Point mutations in a nanobody designed against an archaeal HEPN domain protein

The target was a HEPN domain protein from unclassified Candidatus Bathyarchaeota.

Target sequence: MMREKAFLMLKRAKRWLSPAEVELKKGHFDNVIYLCQMCVETAAKAVFTALGIDYPKEHDVSMVFRQLSQRDDLPLWFRKNVFTISATIKSLAEIRGDAAYGYERGLSPVYFKGKALDSIKAVASILNDCEKLLREIFK

Starting nanobody, numbered sequentially along the chain: QVQLQESGGGLVQAGGSLRLSCVASGRDLSDLSSVWFRQAPGKERKFVAAIQMSLTSEAESVKGRFTISRDNAKNTVHLQMNSLKPEDTAVYYCHSGRSNSDDDYWGKGTQVTVSS

Here is the predicted structure of the unmutated complex.
Amino acid sequence: MMREKAFLMLKRAKRWLSPAEVELKKGHFDNVIYLCQMCVETAAKAVFTALGIDYPKEHDVSMVFRQLSQRDDLPLWFRKNVFTISATIKSLAEIRGDAAYGYERGLSPVYFKGKALDSIKAVASILNDCEKLLREIFK
Amino acid sequence: QVQLQESGGGLVQAGGSLRLSCVASGRDLSDLSSVWFRQAPGKERKFVAAIQMSLTSEAESVKGRFTISRDNAKNTVHLQMNSLKPEDTAVYYCHSGRSNSDDDYWGKGTQVTVSS
């Protein structure tokens, strides 16, 4: 039950990344940020689901994710990455509003270019880490 | 051999500012993520701020007051600390690392003391 749901959520997370790469090539950098935020949020929640952790119904679950560093039942390679992953979760959650509604504040897509490029790289790495962790948990 | 060295700590009055630096040798920080932690005596080490590429975040307790940045040309991560409060008193540690690698580097820490 938890295994199937967690992997389903991770598959959903990965489906956000493909459109983000398409939008990057089109120069729609605000859309890249929005899609990467959905991806990393869903991936984090997949990990919580696999571990039986209740999480807040929020975009920014970075505080709950950071607490995984204290879980002795998790592999060291993952625990060492928790703070990096948590930082990406928080950063993307913080800029999500400007990415979605930046036109109301005069923010063009080019405003997000540097963060969009970096977000795709960071989120792709996080997806790989989360998948590796789930495979170790449910092997 | 990879080493991280923090500097910029010291004694400052409440409301003041400090700028911490973490200089790396033996490894480019641009390939890593970097995190500032702090630890007050008798307490757990707490997250302060992180940077990975251009993505940054700061703990809620320091948001708007602290800013993390990286200067790749100098292989240095900075923590700009403004509007300092006595509760910011701690040893500040720099960490840098990378997923799925042996990259896991810690500095020795720098003391920040904020007097009322």

All structures and outcomes described here were computed, and none was measured experimentally.

The first variant carried S101E, at a position in the binder's CDR3 where serine made no consistent contact with the target. The mutant was predicted to bind about as well as the starting design, which was retained. E101 did not engage the target either, which probably explained the tolerance. Elsewhere, binder L55 lost its packing against target D118, and binder S99 its backbone hydrogen bond to target N81, at no evident cost.

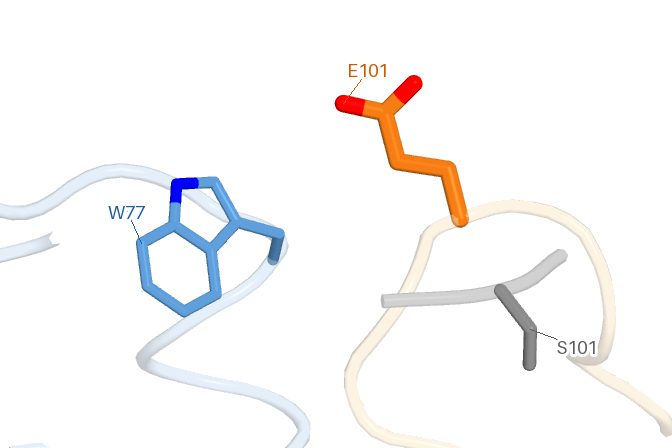
S101E near target W77, with the old side chain in gray, the new one in orange and target residues in blue, as in all close-ups. In every panel, a dashed line is a polar contact in that particular model; only those that persist from model to model count as bonds in the text.

D104Y replaced a CDR3 aspartate that lay against target K80. The substitution reduced predicted affinity and was not kept. Tyrosine still touched K80, but removing a negative charge beside this lysine may have cost electrostatic attraction. The backbone hydrogen bond from binder S99 to target N81 also disappeared, although that loss had been tolerated with S101E.

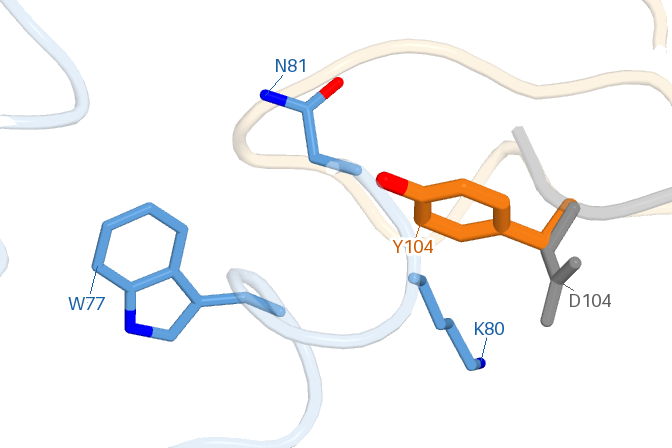
D104Y with target W77, K80 and N81.

In CDR2, L55I altered a leucine that packed against target K115 and D118. As a result, predicted affinity fell, and leucine was retained. I55 touched target T88 and D118 but not K115, and the backbone hydrogen bonds from binder S54 to target K115 and from binder S99 to target N81 were lost. Isoleucine branches closer to the backbone than leucine, so shape probably mattered here as well as hydrophobicity.

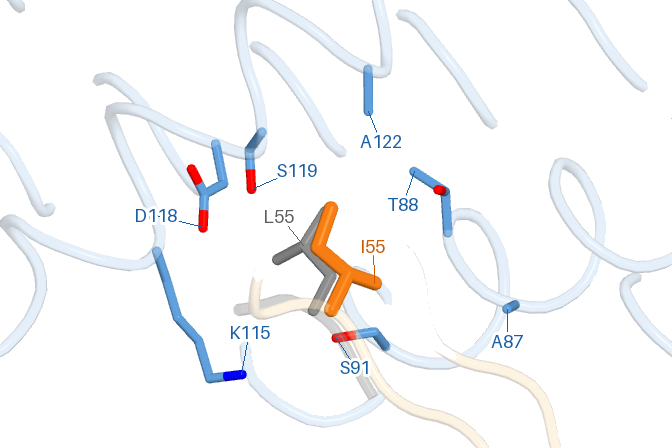
L55I with nearby target residues, including T88, K115 and D118.

S33I changed a CDR1 serine that rested against target T84 and hydrogen-bonded to it. Under this mutation, computed affinity moved sharply downward, and the variant was discarded. The complex could not be modelled reliably, leaving its contacts unknown. Isoleucine lacks a hydroxyl and adds bulk, and either difference could have disrupted a close polar contact.

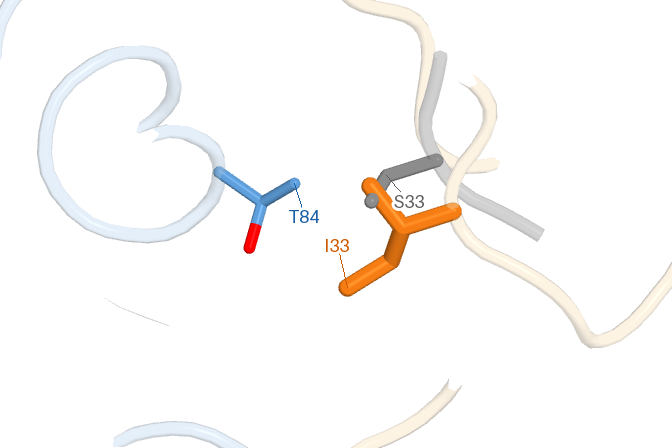
S33I beside target T84.

S54H replaced a CDR2 serine that formed backbone hydrogen bonds with target K115 and D118 and a side-chain hydrogen bond with D118. The mutant was predicted to bind far worse and was set aside. H54 maintained the hydrogen bonding to D118 and packed against it, but the backbone bond to K115 was gone, while binder E58 gained one to target K90. The larger ring may have shifted the way the loop sat on the target.

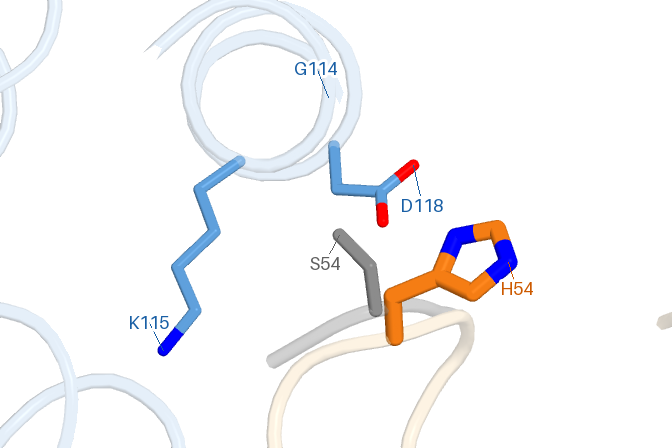
S54H with target G114, K115 and D118.

S54I put a branched hydrocarbon in place of the same serine, the hydrogen-bonding partner of target K115 and D118. This substitution greatly reduced predicted affinity and was not adopted. No dependable binding geometry emerged. Taken with S54H, the result suggested that the position needed a side chain that was both small and able to hydrogen-bond to the target's aspartate.

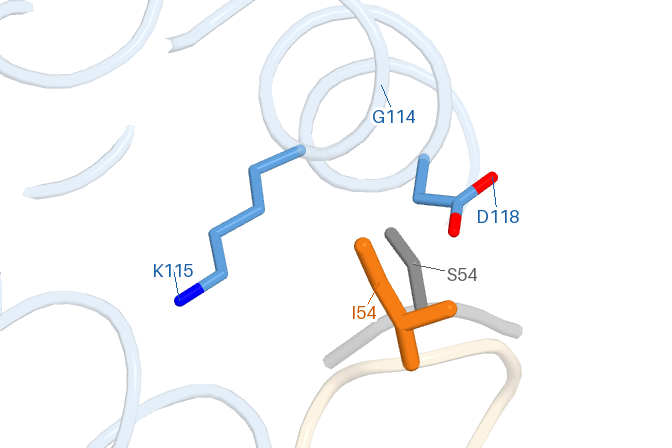
S54I with target G114, K115 and D118.

L55Y introduced an aromatic ring where the binder's leucine contacted target K115 and D118. The result was a large loss of predicted affinity, and the mutation was dropped. The binder could not be placed on the target with confidence. Tyrosine may have been too long and rigid for the space that leucine occupied against the target's helices.

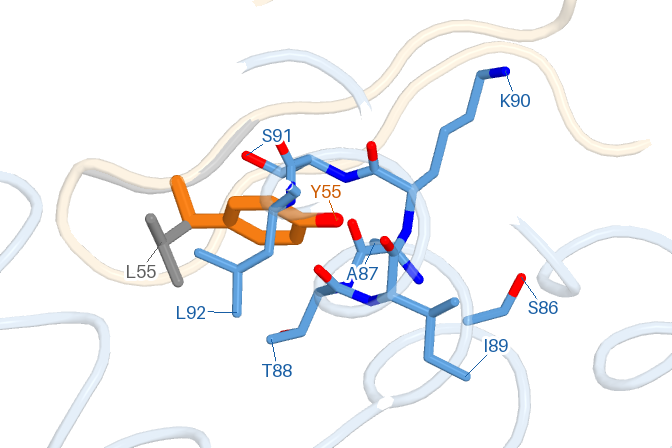
L55Y laid onto the earlier design's pose, with target residues S86 through L92.

L55E placed a negative charge at that same contact with target K115 and D118. With this mutation, modelled affinity dropped steeply, and leucine again stayed. There was no reliable complex to inspect. Glutamate probably could not reproduce leucine's nonpolar fit, and any attraction to K115 may have been offset by repulsion from D118.

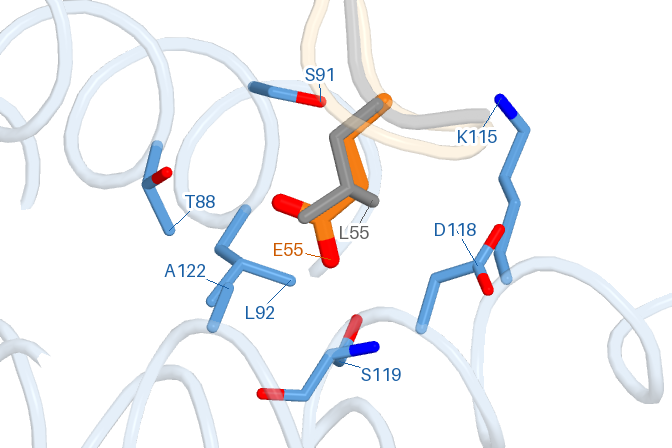
L55E laid onto the earlier design's pose, with target residues including T88, S91, K115 and D118.

D104L exchanged the CDR3 aspartate next to target K80 for an aliphatic residue. The binder was predicted to bind worse, and the mutation was not carried forward. L104 remained against K80, while binder N100 lost its hydrogen bond to target D129. Tyrosine and leucine had each preserved the packing and removed the charge, which supported an electrostatic role for the aspartate.

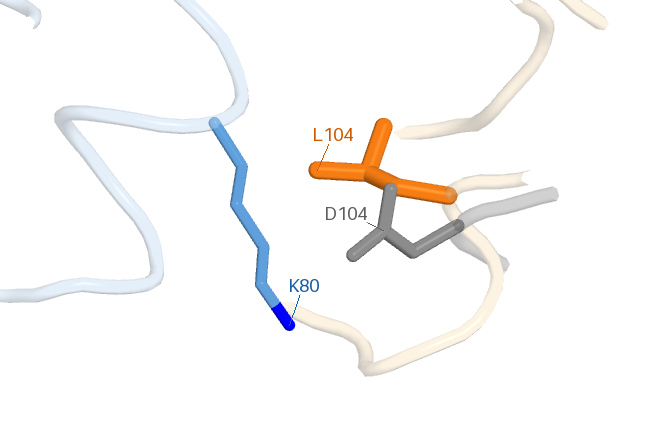
D104L beside target K80.

S101M put a long nonpolar side chain in place of the CDR3 serine that had no stable partner on the target. The substitution was approximately neutral for predicted affinity, so the best design so far was unchanged. Methionine, like glutamate, found no lasting contact, suggesting that this position lay outside the binding surface. Hydrogen bonds from binder S33 to target T84 and from binder N100 to target K132 were lost without an apparent penalty.

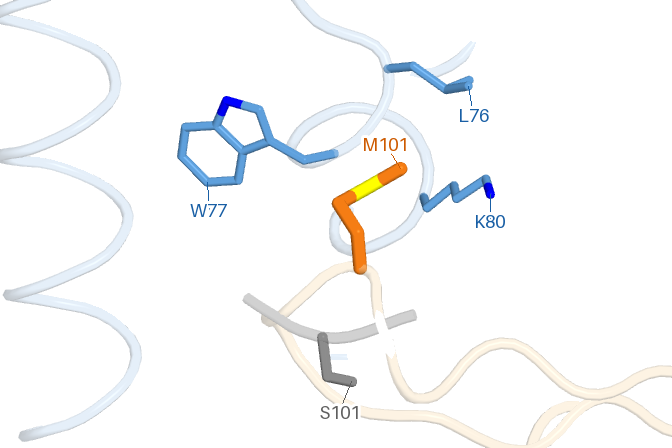
S101M with target L76, W77 and K80.

S57P altered a CDR2 serine that sat against target A87 and K90. Predicted affinity fell greatly as a result, and the variant was rejected. Its placement was too uncertain for contacts to be assigned. Proline restricts backbone geometry and removes the amide hydrogen, so it may have been incompatible with the bound conformation of CDR2.

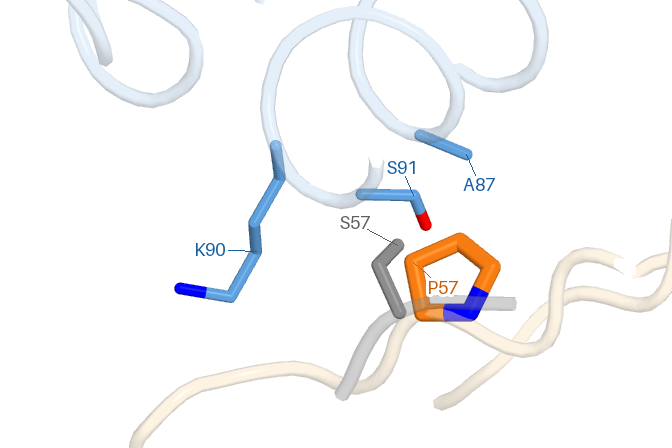
S57P with target A87, K90 and S91.

S54T added a methyl group to the CDR2 serine that hydrogen-bonded to target K115 and D118. Under this mutation, computed affinity hardly moved, and serine was retained. T54 preserved the backbone and side-chain hydrogen bonds and added packing against D118. Because threonine, like isoleucine, branches next to the backbone, branching alone was unlikely to explain the S54I result. A compact side chain bearing a hydroxyl appeared to be what suited the site.

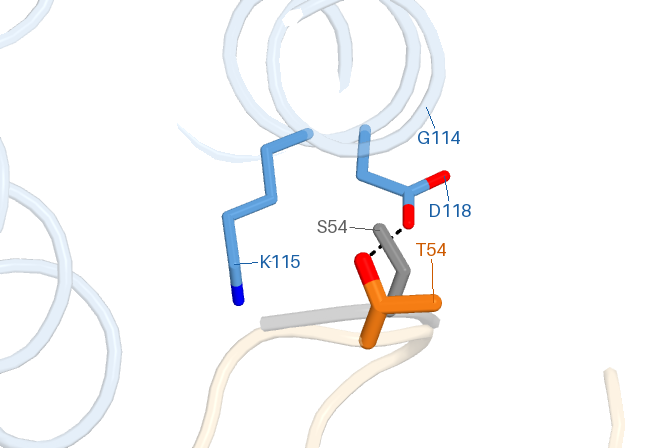
S54T with target G114, K115 and D118.

L55H substituted a polar ring for the leucine lying against target K115 and D118. This variant was predicted to bind worse and was not kept. H55 instead contacted target T88, S91, L92 and S119, hydrogen-bonding to S91 and S119. Binder A50 gained packing against target F83, and binder S57 a hydrogen bond to target R66. However, binder M53 lost contact with target A122, and the hydrogen bond from binder S33 to target T84 and the backbone bond from binder S99 to target N81 disappeared. These scattered changes did not clearly explain the outcome, although they suggested an altered fit.

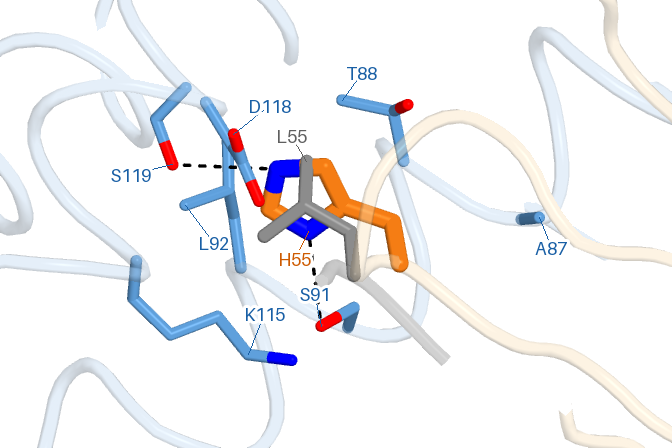
L55H with target residues including T88, S91, L92 and S119.

L55N replaced that leucine, the neighbor of target K115 and D118, with an amide of similar size. The substitution strongly reduced predicted affinity and was discarded. Modelling gave no trustworthy arrangement of the complex. Together with the other mutations at position 55, this suggested that leucine's particular combination of shape and nonpolar surface was hard to replace.

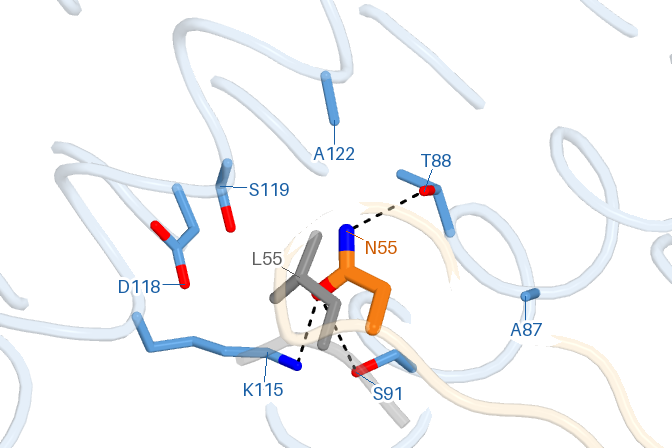
L55N with target residues including T88, S91, K115 and D118.

Q52H changed a CDR2 glutamine that hydrogen-bonded to target T88. As a result, predicted affinity rose, and this variant became the best design so far. H52 gave up the bond to T88 and packed against target T84. Binder M53 and L55 lost contact with target A122 and D118, respectively, and the backbone bond from binder S99 to target N81 was again absent. The compact ring may have fitted against T84 better than a flexible glutamine could, but the contacts alone did not account for the gain.

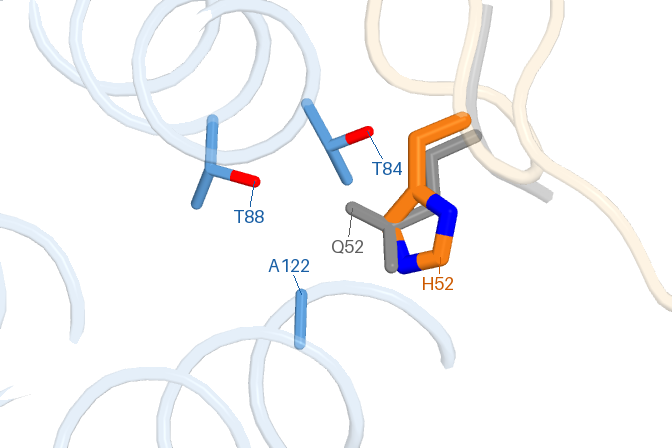
Q52H with target T84, T88 and A122.

S57D, made on the design carrying Q52H, introduced a carboxylate where the binder's serine touched target A87 and K90. Under this mutation, predicted affinity moved upward relative to the best design so far, and the change was kept. D57 retained those contacts and also reached target R66 and S86, forming a salt bridge with the arginine and a hydrogen bond with the serine. A short acidic side chain probably suited this basic patch well enough to outweigh the accompanying loss of the salt bridge between binder E60 and target K90.

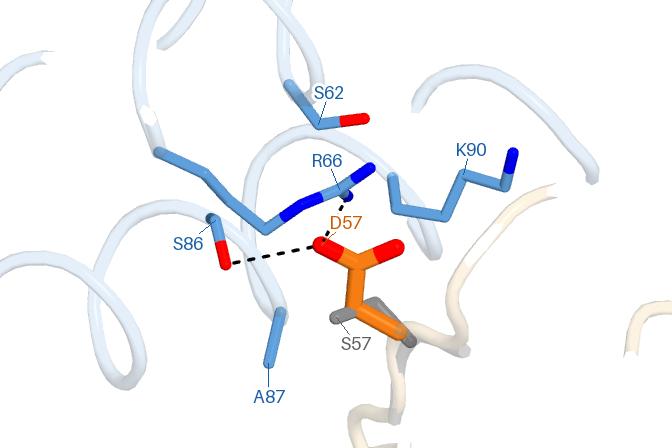
S57D with target S62, R66, S86, A87 and K90.

The best design overall was Q52H+S57D. It was predicted to bind far better than the starting nanobody, and its interface was modelled with confidence.

Final sequence: QVQLQESGGGLVQAGGSLRLSCVASGRDLSDLSSVWFRQAPGKERKFVAAIHMSLTDEAESVKGRFTISRDNAKNTVHLQMNSLKPEDTAVYYCHSGRSNSDDDYWGKGTQVTVSS

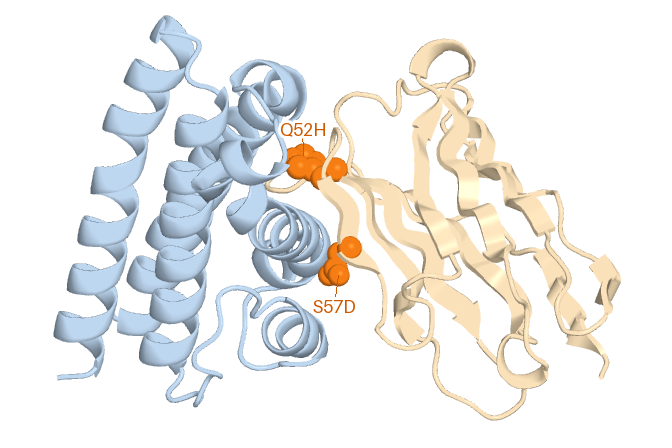
The whole final complex, with the target in pale blue, the binder in pale orange and the side chains of binder H52 and D57 as orange spheres.

Overall, the predictions favored a binder that combined a hydrophobic contact on target F83 with a closely fitted CDR2. Binder V35, F37, F47 and A50 packed around F83, and binder S99 and N100 hydrogen-bonded to target D129, although none of these positions was varied. In CDR2, the preferred side chains were histidine at 52 against target T84, a small hydroxyl residue (serine or threonine) at 54 for target D118, leucine at 55, which lay against target T88 and S91 in the final model, and aspartate at 57 beside target R66, S86 and K90. Outside that loop, the predictions favored serine at binder position 33, next to target T84, and aspartate at 104, which formed a salt bridge with target K80 in the final model. Binder position 101 tolerated both replacements without benefit. The changes to avoid, according to the predictions, were isoleucine at 33, bulkier residues lacking a hydroxyl at 54, every tested replacement of leucine at 55, proline at 57 and large uncharged residues at 104.